The target was a Fur family transcriptional regulator from Desulfitibacter: MNNNTAIKILDGVGLKKTPGRIALMDILLEAKNPMTQQEIMKKLSKVKLNYVSIYRSLETFVQVGIIHRVESGDRIWRFALGSEKKQGHDHPHFTCRECGITECLDGIGIPITIPLRKGYTVERKELYLKGLCPKCSG

The starting design was an 85-residue minibinder: DRLQMEVYDAQDEARDKFKEILKRDELEEELEKQLDKLMKQFLNAPEEVKGRDPKGEKNRKIYRKAQDTLMEIIALLNKAIAALQ

The predicted pose of the binder on its target:
């Protein structure tokens, strides 16, 4: 039997544990890939939340550091667990131009080395791939 | 294409305006309803053409429509921000 991870996370950052926040956290915890607000809204169809309420909850979660925004080439905000300040998420992201799925390609490094002059510190490398996922290719 | 870049710029501006106005925790009920409708419109625009578009003509029509919609959203958001000052 799993512990309720959403409640522990909300407690850890001092947020009130409303049913809407718990449901939103559960969706983000189960997500394999970063999710758009529209995708989140579809999974919350049984909860009476509107677009502004979900936006505010996501913004609050970003501000306290339990989720972060994921940039992609389509300029659509996607959200994933974890702080933006957290190191170690240097991996490619793939977005399917047909179905819109965005995947984190964990375990694959970014194979780009740029010779920089001394004095630069690289804090993050980001690689965005766009194309067709296996289902849309097929 | 220049239309695509204009749409991206408008999307960024609309996001900034939403962020600015929604930092406020309490807004008038009618304004909150209006903002909810605008957010829905914003999240549904634009949609890229699926299928074949060899000269990009369908994409250009969609981007032009998206630009018009985004500029209207931005204008309404600017009005709402001004009313809150």
């Amino acid at each position: 039997m799993n512990n309720n991870t959403a409640i522990k996370i909300l407690d850890g950052v001092g947020l009130k544990k409303t049913p809407g926040r718990i449901a939103l956290m559960d969706i983000l915890l189960e997500a394999k890939n970063p999710m758009t607000q529209q995708e989140i809204m579809k999974k919350l169809s049984k909860v009476k939340l509107n677009y502004v309420s979900i936006y505010r909850s996501l913004e609050t979660f970003v501000q306290v550091g339990i989720i972060h925004r994921v940039e992609s080439g389509d300029r659509i905000w996607r959200f994933a667990l974890g702080s933006e300040k957290k190191q170690g998420h240097d991996h490619p992201h793939f977005t399917c131009r047909e179905c819109g799925i965005t995947e984190c390609l964990d375990g694959i490094g970014i194979p780009i080395t740029i010779p920089l002059r001394k004095g630069y510190t690289v804090e993050r490398k980001e690689l965005y791939l766009k194309g067709l996922c296996p289902k849309c290719s097929g | 294409d220049r239309l695509q870049m204009e749409v991206y710029d408008a999307q960024d501006e609309a996001r900034d305006k939403f962020k600015e106005i929604l930092k406020r925790d309490e807004l008038e009920e009618e304004l909150e309803k209006q903002l909810d409708k605008l957010m829905k419109q914003f999240l549904n625009a634009p949609e890229e053409v699926k299928g074949r578009d060899p000269k990009g003509e369908k994409n250009r029509k969609i981007y032009r429509k998206a630009q018009d919609t985004l500029m209207e959203i931005i204008a309404l958001l600017n009005k709402a921000i001004a009313a809150l000052q």

The site comprised a helical surface of the target, including Q37, Q38, Y51, V52, Y55 and R56, and a loop carrying R75, I76 and W77. The binder initially met the loop with its first helix and the helical surface mainly with its second. All structures and outcomes were computed rather than measured, each effect resting on a model's assessment of the predicted interface. Each design was made from, and compared with, the best so far, termed the baseline.

## Design 1

According to the model, R15G+R24Q+L27I+D36L likely diminished binding greatly. No reliable pose emerged. Binder R15 had held the target loop at R75 and W77, and binder D36 had hydrogen-bonded to the backbone of target Y51 and V52. Neither glycine nor leucine can form such side-chain bonds, although no single mutation could be blamed.

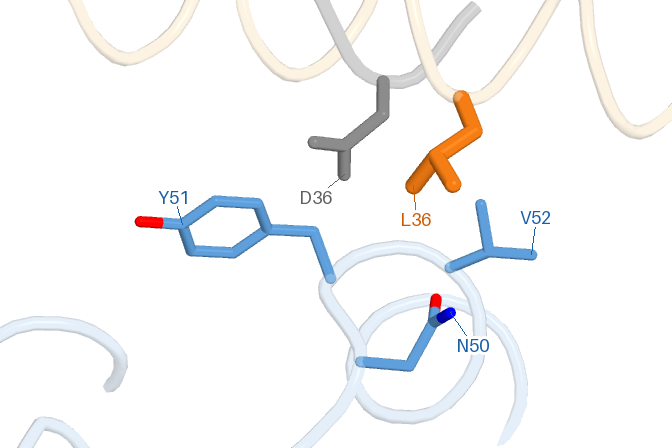
Binder D36L with target N50, Y51 and V52; old side chains are gray, new ones orange and target residues blue. Here and below, any dashes link polar atoms that lie close in one sampled model; the discussion ignores those that don't recur across predictions.

## Design 2

L27R+E32Q made the binder much worse in predicted binding. The model could not place it with confidence. Binder E32 had formed a salt bridge with target R56, which binder L27 grazed, so removing an acid while adding an arginine may have created repulsion.

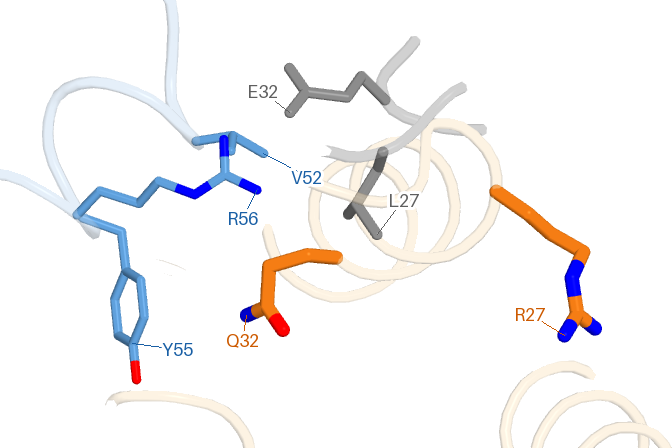
Binder L27R+E32Q, laid onto the earlier pose, with target V52, Y55 and R56.

## Design 3

Under Q11M+D36N, predicted binding was better, and this became the baseline. Binder M11 packed against target R75, which glutamine had only brushed, plausibly because methionine suits the aliphatic stem of arginine. Binder N36 kept the aspartate's backbone hydrogen bonds. Binder P46, E47 and K50 also gained contacts with target I76, T36 and E39, respectively. Neither mutation could be credited alone.

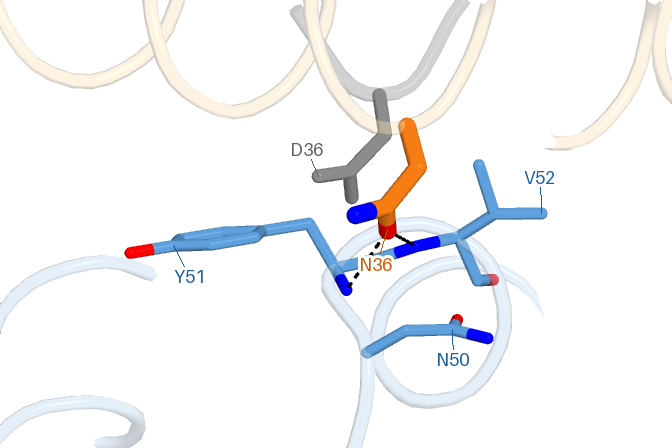
Binder D36N with target N50, Y51 and V52.

## Design 4

The model indicated that K19M+L35W+N36Y+K50N likely weakened binding severely. Without a dependable pose, the cause remained uncertain. Binder K50 had formed a salt bridge with target E39 that asparagine could not keep, and the new aromatic rings may have crowded target N50 to V52.

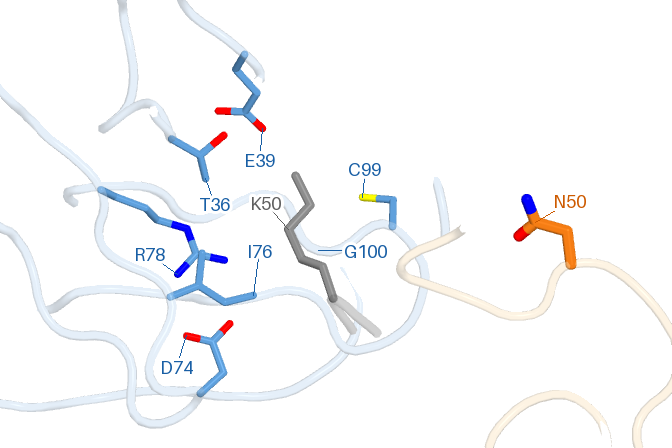
Binder K50N, laid onto the earlier pose, with target T36, E39, D74, I76, R78, C99 and G100.

## Design 5

K19R+P46Q improved modelled binding and was carried forward. Where binder K19 had skimmed target Y55, R19 lay against target W77, a favorable type of cation-aromatic pairing, though near the like charge of target R69. Binder Q46 retained proline's contact with target I76, which binder M11 now also reached.

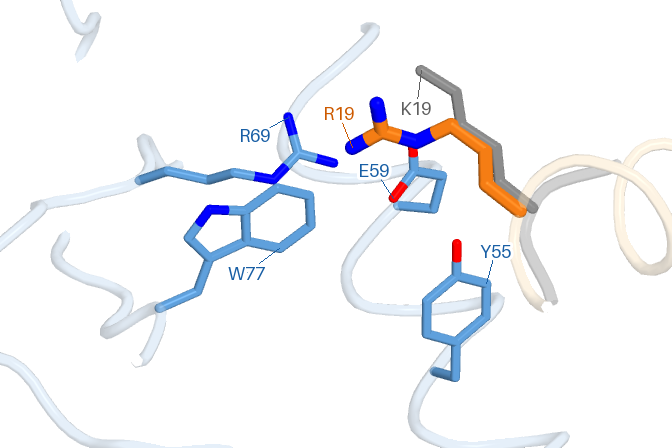
Binder K19R with target Y55, E59, R69 and W77.

## Design 6

With D16A+F42W+K50R+G56I, computed binding was better, and all four entered the baseline. Binder R50 preserved lysine's contacts with target E39 and I76 and added a hydrogen bond to the backbone of target G100, despite nearby target R78. The other mutated positions made no consistent contact, but indirect contributions could not be excluded. Target R56 gained contact with binder L22 and lost its salt bridge to binder E32, suggesting that this bridge was dispensable.

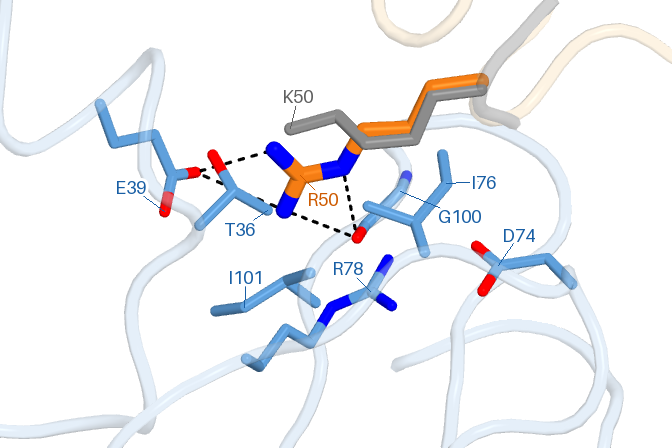
Binder K50R with target T36, E39, D74, I76, R78, G100 and I101.

## Design 7

By the model's account, L27H+R52E likely had little effect on binding, so the baseline stood. Binder H27 grazed target R56 as leucine had, and binder E52 gave up only a marginal contact with target R97. Both loop positions appeared peripheral.

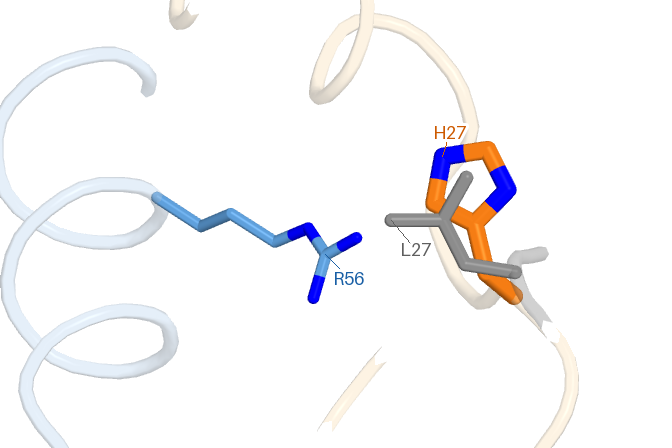
Binder L27H with target R56.

## Design 8

D12R+D25E+N36Q+L43M made predicted binding far worse. The salt bridge from binder D12 to target R75 gave way to neighboring positive charges, and the bridge from binder D9 vanished too. Binder Q36 kept its backbone hydrogen bonds, E25 stayed marginal and M43 lost contact with target Q38. Charge reversal was the likeliest cause, though it was not isolated.

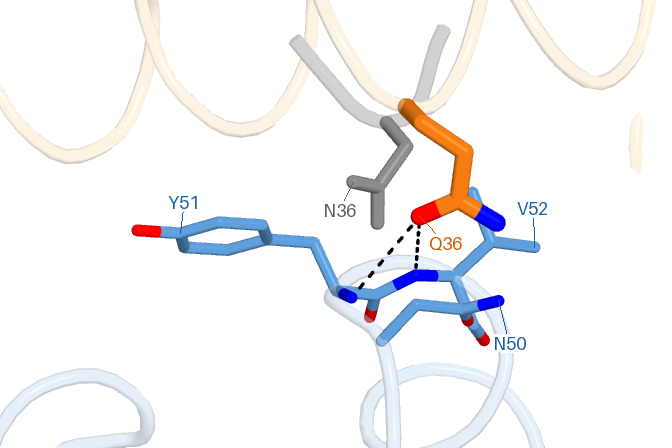
Binder N36Q with target N50, Y51 and V52.

## Design 9

Under M39T+Q46M+R50Q+G51E, expected binding was much worse. Binder T39 no longer reached target Y55, and binder Q50 lost arginine's bonds to target E39 and G100. Binder M46 still met target I76, while binder E51 made only glancing contacts. Lost packing and lost charge pairing may both have mattered.

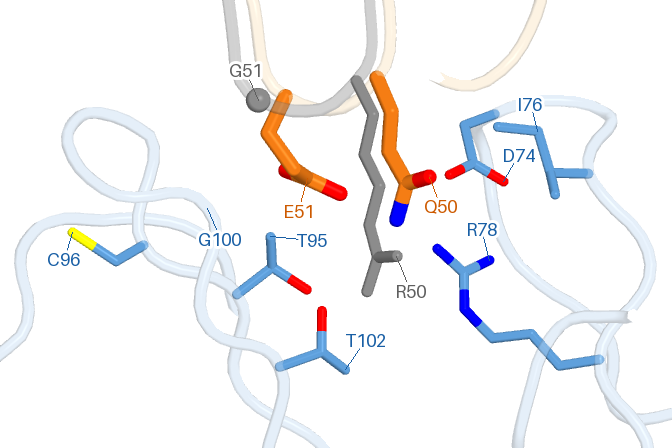
Binder R50Q+G51E with target D74, I76, R78, T95, C96, G100 and T102.

## Design 10

The model suggested that R24D+L43I likely left binding about the same, and the pair was not kept. Binder position 24 bonded to target R56 through its own backbone, which probably explained its tolerance of charge reversal. Binder I43, hydrophobic like leucine, still packed against target Q37, Q38 and Y51.

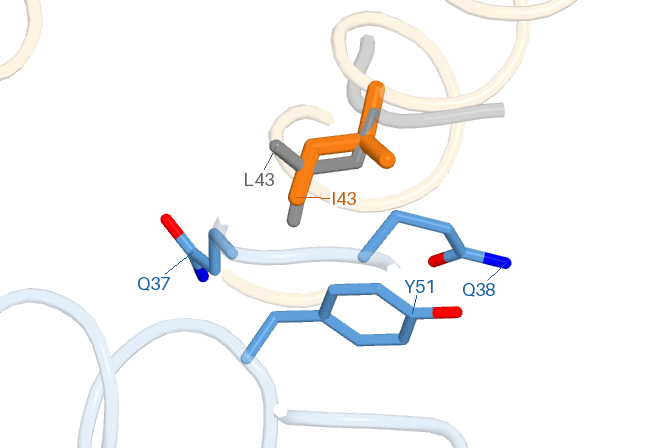
Binder L43I with target Q37, Q38 and Y51.

## Design 11

D12Y+N44Q worsened modelled binding. Binder Y12 lost the aspartate's salt bridge and packing with target R75, and the longer binder Q44 lost asparagine's hydrogen bond to target Q38. Either loss could have accounted for the decline.

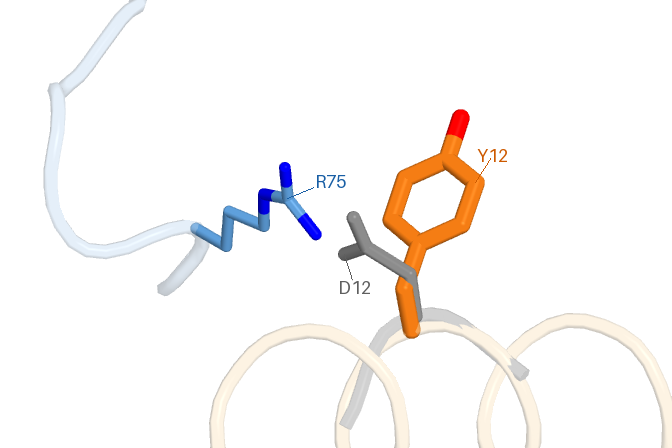
Binder D12Y with target R75.

## Design 12

With Y8W+L27Y+N36S+R52L, predicted binding was essentially unaffected, and the baseline remained. Binder W8 still lay against target D74 and R75, though without the earlier backbone hydrogen bond, and both loop mutations stayed marginal. Binder S36 retained only a bond to the backbone of target Y51, suggesting that a small polar residue could suffice there.

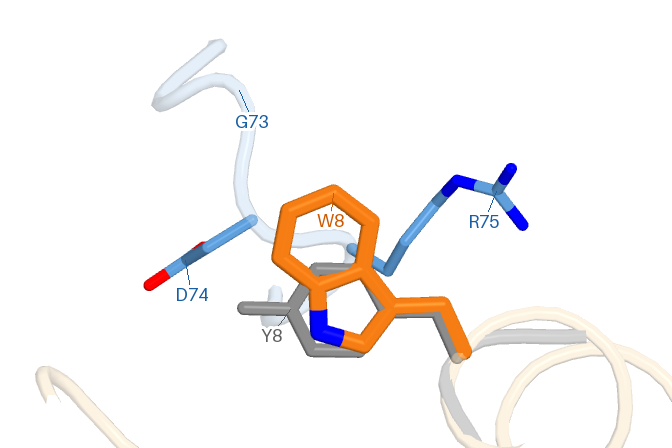
Binder Y8W with target G73, D74 and R75.

## Design 13

According to the model, Y8F+D12N+R15K+L43E likely reduced binding sharply. Binder F8 disengaged from the target loop and neutral binder N12 lost the salt bridge to target R75, although binder K15 preserved arginine's contacts. Binder E43 put a charge where leucine had packed and lost target Q37. Both helices may therefore have suffered.

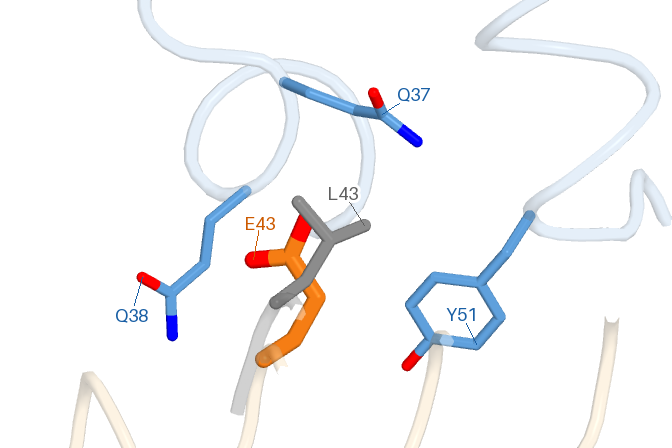
Binder L43E with target Q37, Q38 and Y51.

## Design 14

R24E+N36W made computed binding worse. Binder E24 kept its backbone bond to target R56, whereas binder W36 rested only on target N50, forfeiting the hydrogen bonds to target Y51 and V52. Since design 10 had tolerated an acid at position 24, the bulky tryptophan was the more probable cause.

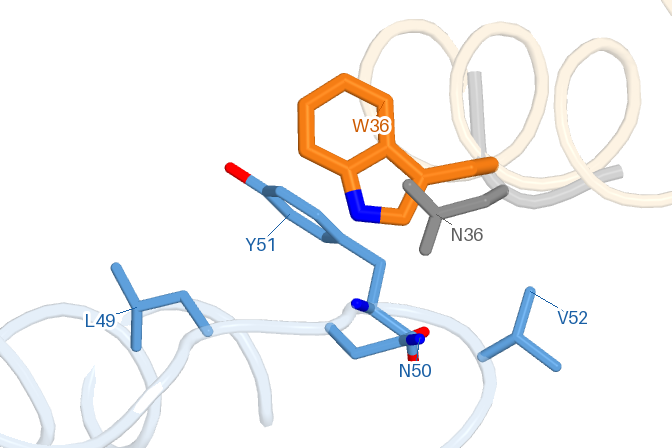
Binder N36W with target L49, N50, Y51 and V52.

## Design 15

Under L22P+R24Y, predicted binding was worse. Binder L22 had covered target V52, Y55 and R56, but proline scarcely reached R56, and both mutated positions lost their backbone bonds to it. Proline may have distorted the end of the first helix and displaced the adjoining loop.

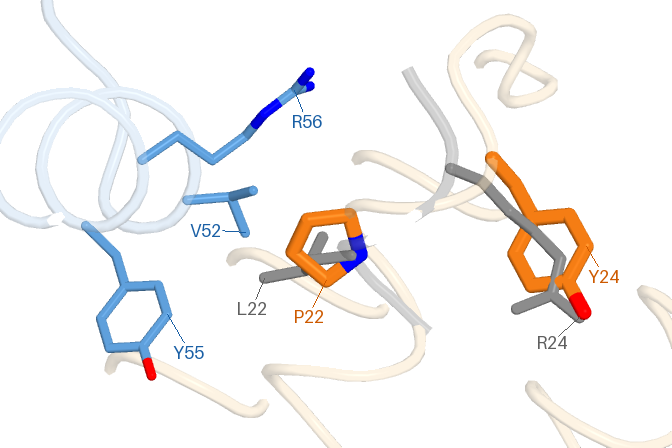
Binder L22P+R24Y with target V52, Y55 and R56.

## Design 16

The model indicated that M39S+R50Y likely diminished binding greatly. Binder S39 fell short of target Y55, and binder Y50 exchanged the bonds to target E39 and G100 for contacts with target D74 and R78. Binder M11 also lost its packing on the target loop. New contacts from binder W42 and E47 evidently did not compensate.

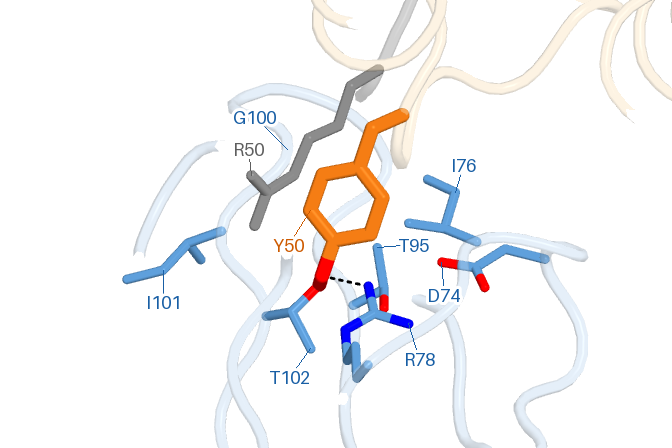
Binder R50Y with target D74, I76, R78, T95, G100, I101 and T102.

## Design 17

M5N+M39A+L43N+R50K left modelled binding far worse. Binder A39 and N43 kept target Y51 but lost target Y55, Q37 and Q38 between them. Binder K50 retained the salt bridge without the bond to target G100. As lysine had served in earlier baselines and binder M5 had been marginal, reduced hydrophobic packing seemed the main cause.

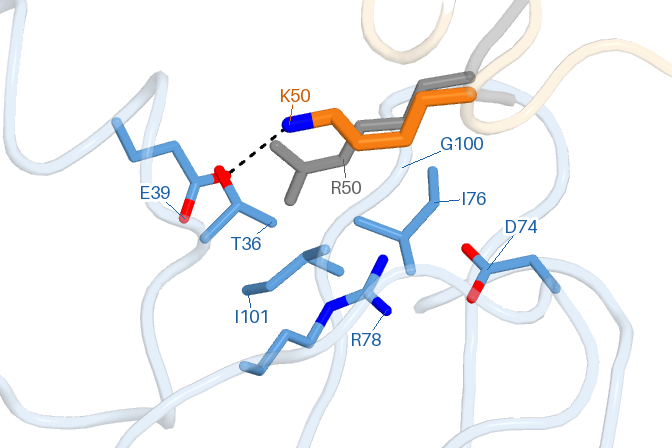
Binder R50K with target T36, E39, D74, I76, R78, G100 and I101.

## Design 18

With M11K+R15I, expected binding was much worse. Binder I15 met target Y55 instead of target W77 and the R75 backbone. Binder K11 bonded to that backbone, but lost target I76 and brought positive charge toward R75. Together, these changes probably loosened the hold on the target loop.

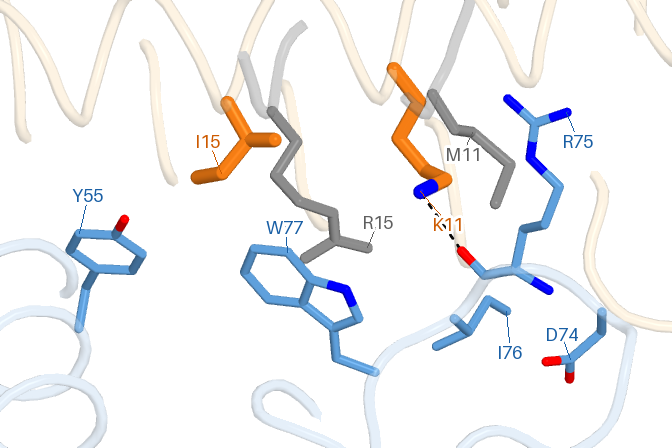
Binder M11K+R15I with target Y55, D74, R75, I76 and W77.

## Design 19

By the model's account, M5Q+E57P likely had no appreciable effect on binding, and it was not adopted. Binder position 5 only brushed target R75 before and after, and position 57, in the third helix, remained outside the interface.

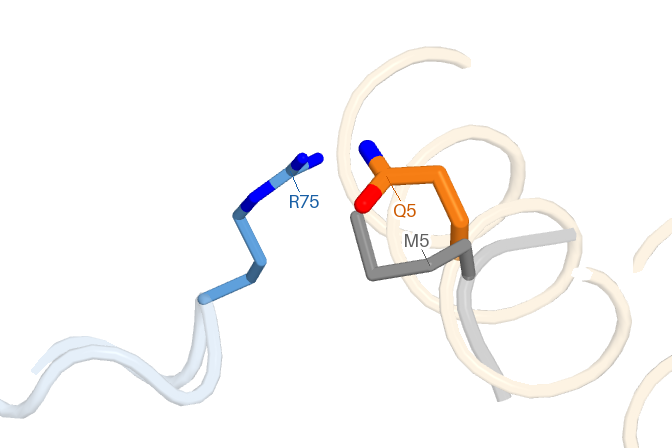
Binder M5Q with target R75.

## Requirements of the site

Design 6 was the best overall, with far better predicted binding than the start. It carried Q11M+D16A+K19R+D36N+F42W+P46Q+K50R+G56I, giving the sequence: DRLQMEVYDAMDEARAKFREILKRDELEEELEKQLNKLMKQWLNAQEEVRGRDPKIEKNRKIYRKAQDTLMEIIALLNKAIAALQ

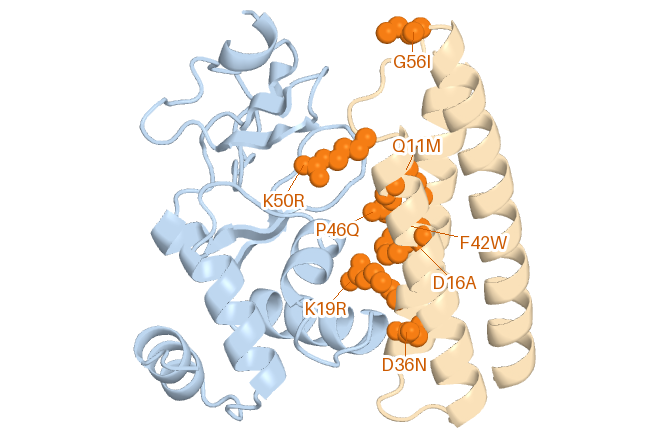
The final complex, with the target pale blue, the binder pale orange and side chains that differ from the start as orange spheres.

Along the binder's first helix, the predictions favored surrounding target R75 with tyrosine or tryptophan at position 8, acids at 9 and 12, and methionine at 11. They also favored a long basic residue at 15 against target W77, arginine at 19, which paired with target E59 in the final model, and leucine at 22 over target V52, Y55 and R56.

Along the second helix, they favored a compact hydrogen-bonding residue at 36 for the backbone of target Y51 and V52, methionine at 39 spanning target Y51 and Y55, and leucine or isoleucine at 43. In the following loop, arginine at 50 was preferred, reaching both target E39 and the G100 backbone.

Predicted binding fell in designs that put positive charge at binder positions 11 or 12, removed the acid at 12 or the base at 15 or 50, placed proline at 22 or a bulky hydrophobic residue at 36, shortened 39, or made 43 polar. Binder positions 5, 24, 27, 52 and 57 each tolerated some substitution. Because every design combined mutations, these preferences remained inferences about individual residues.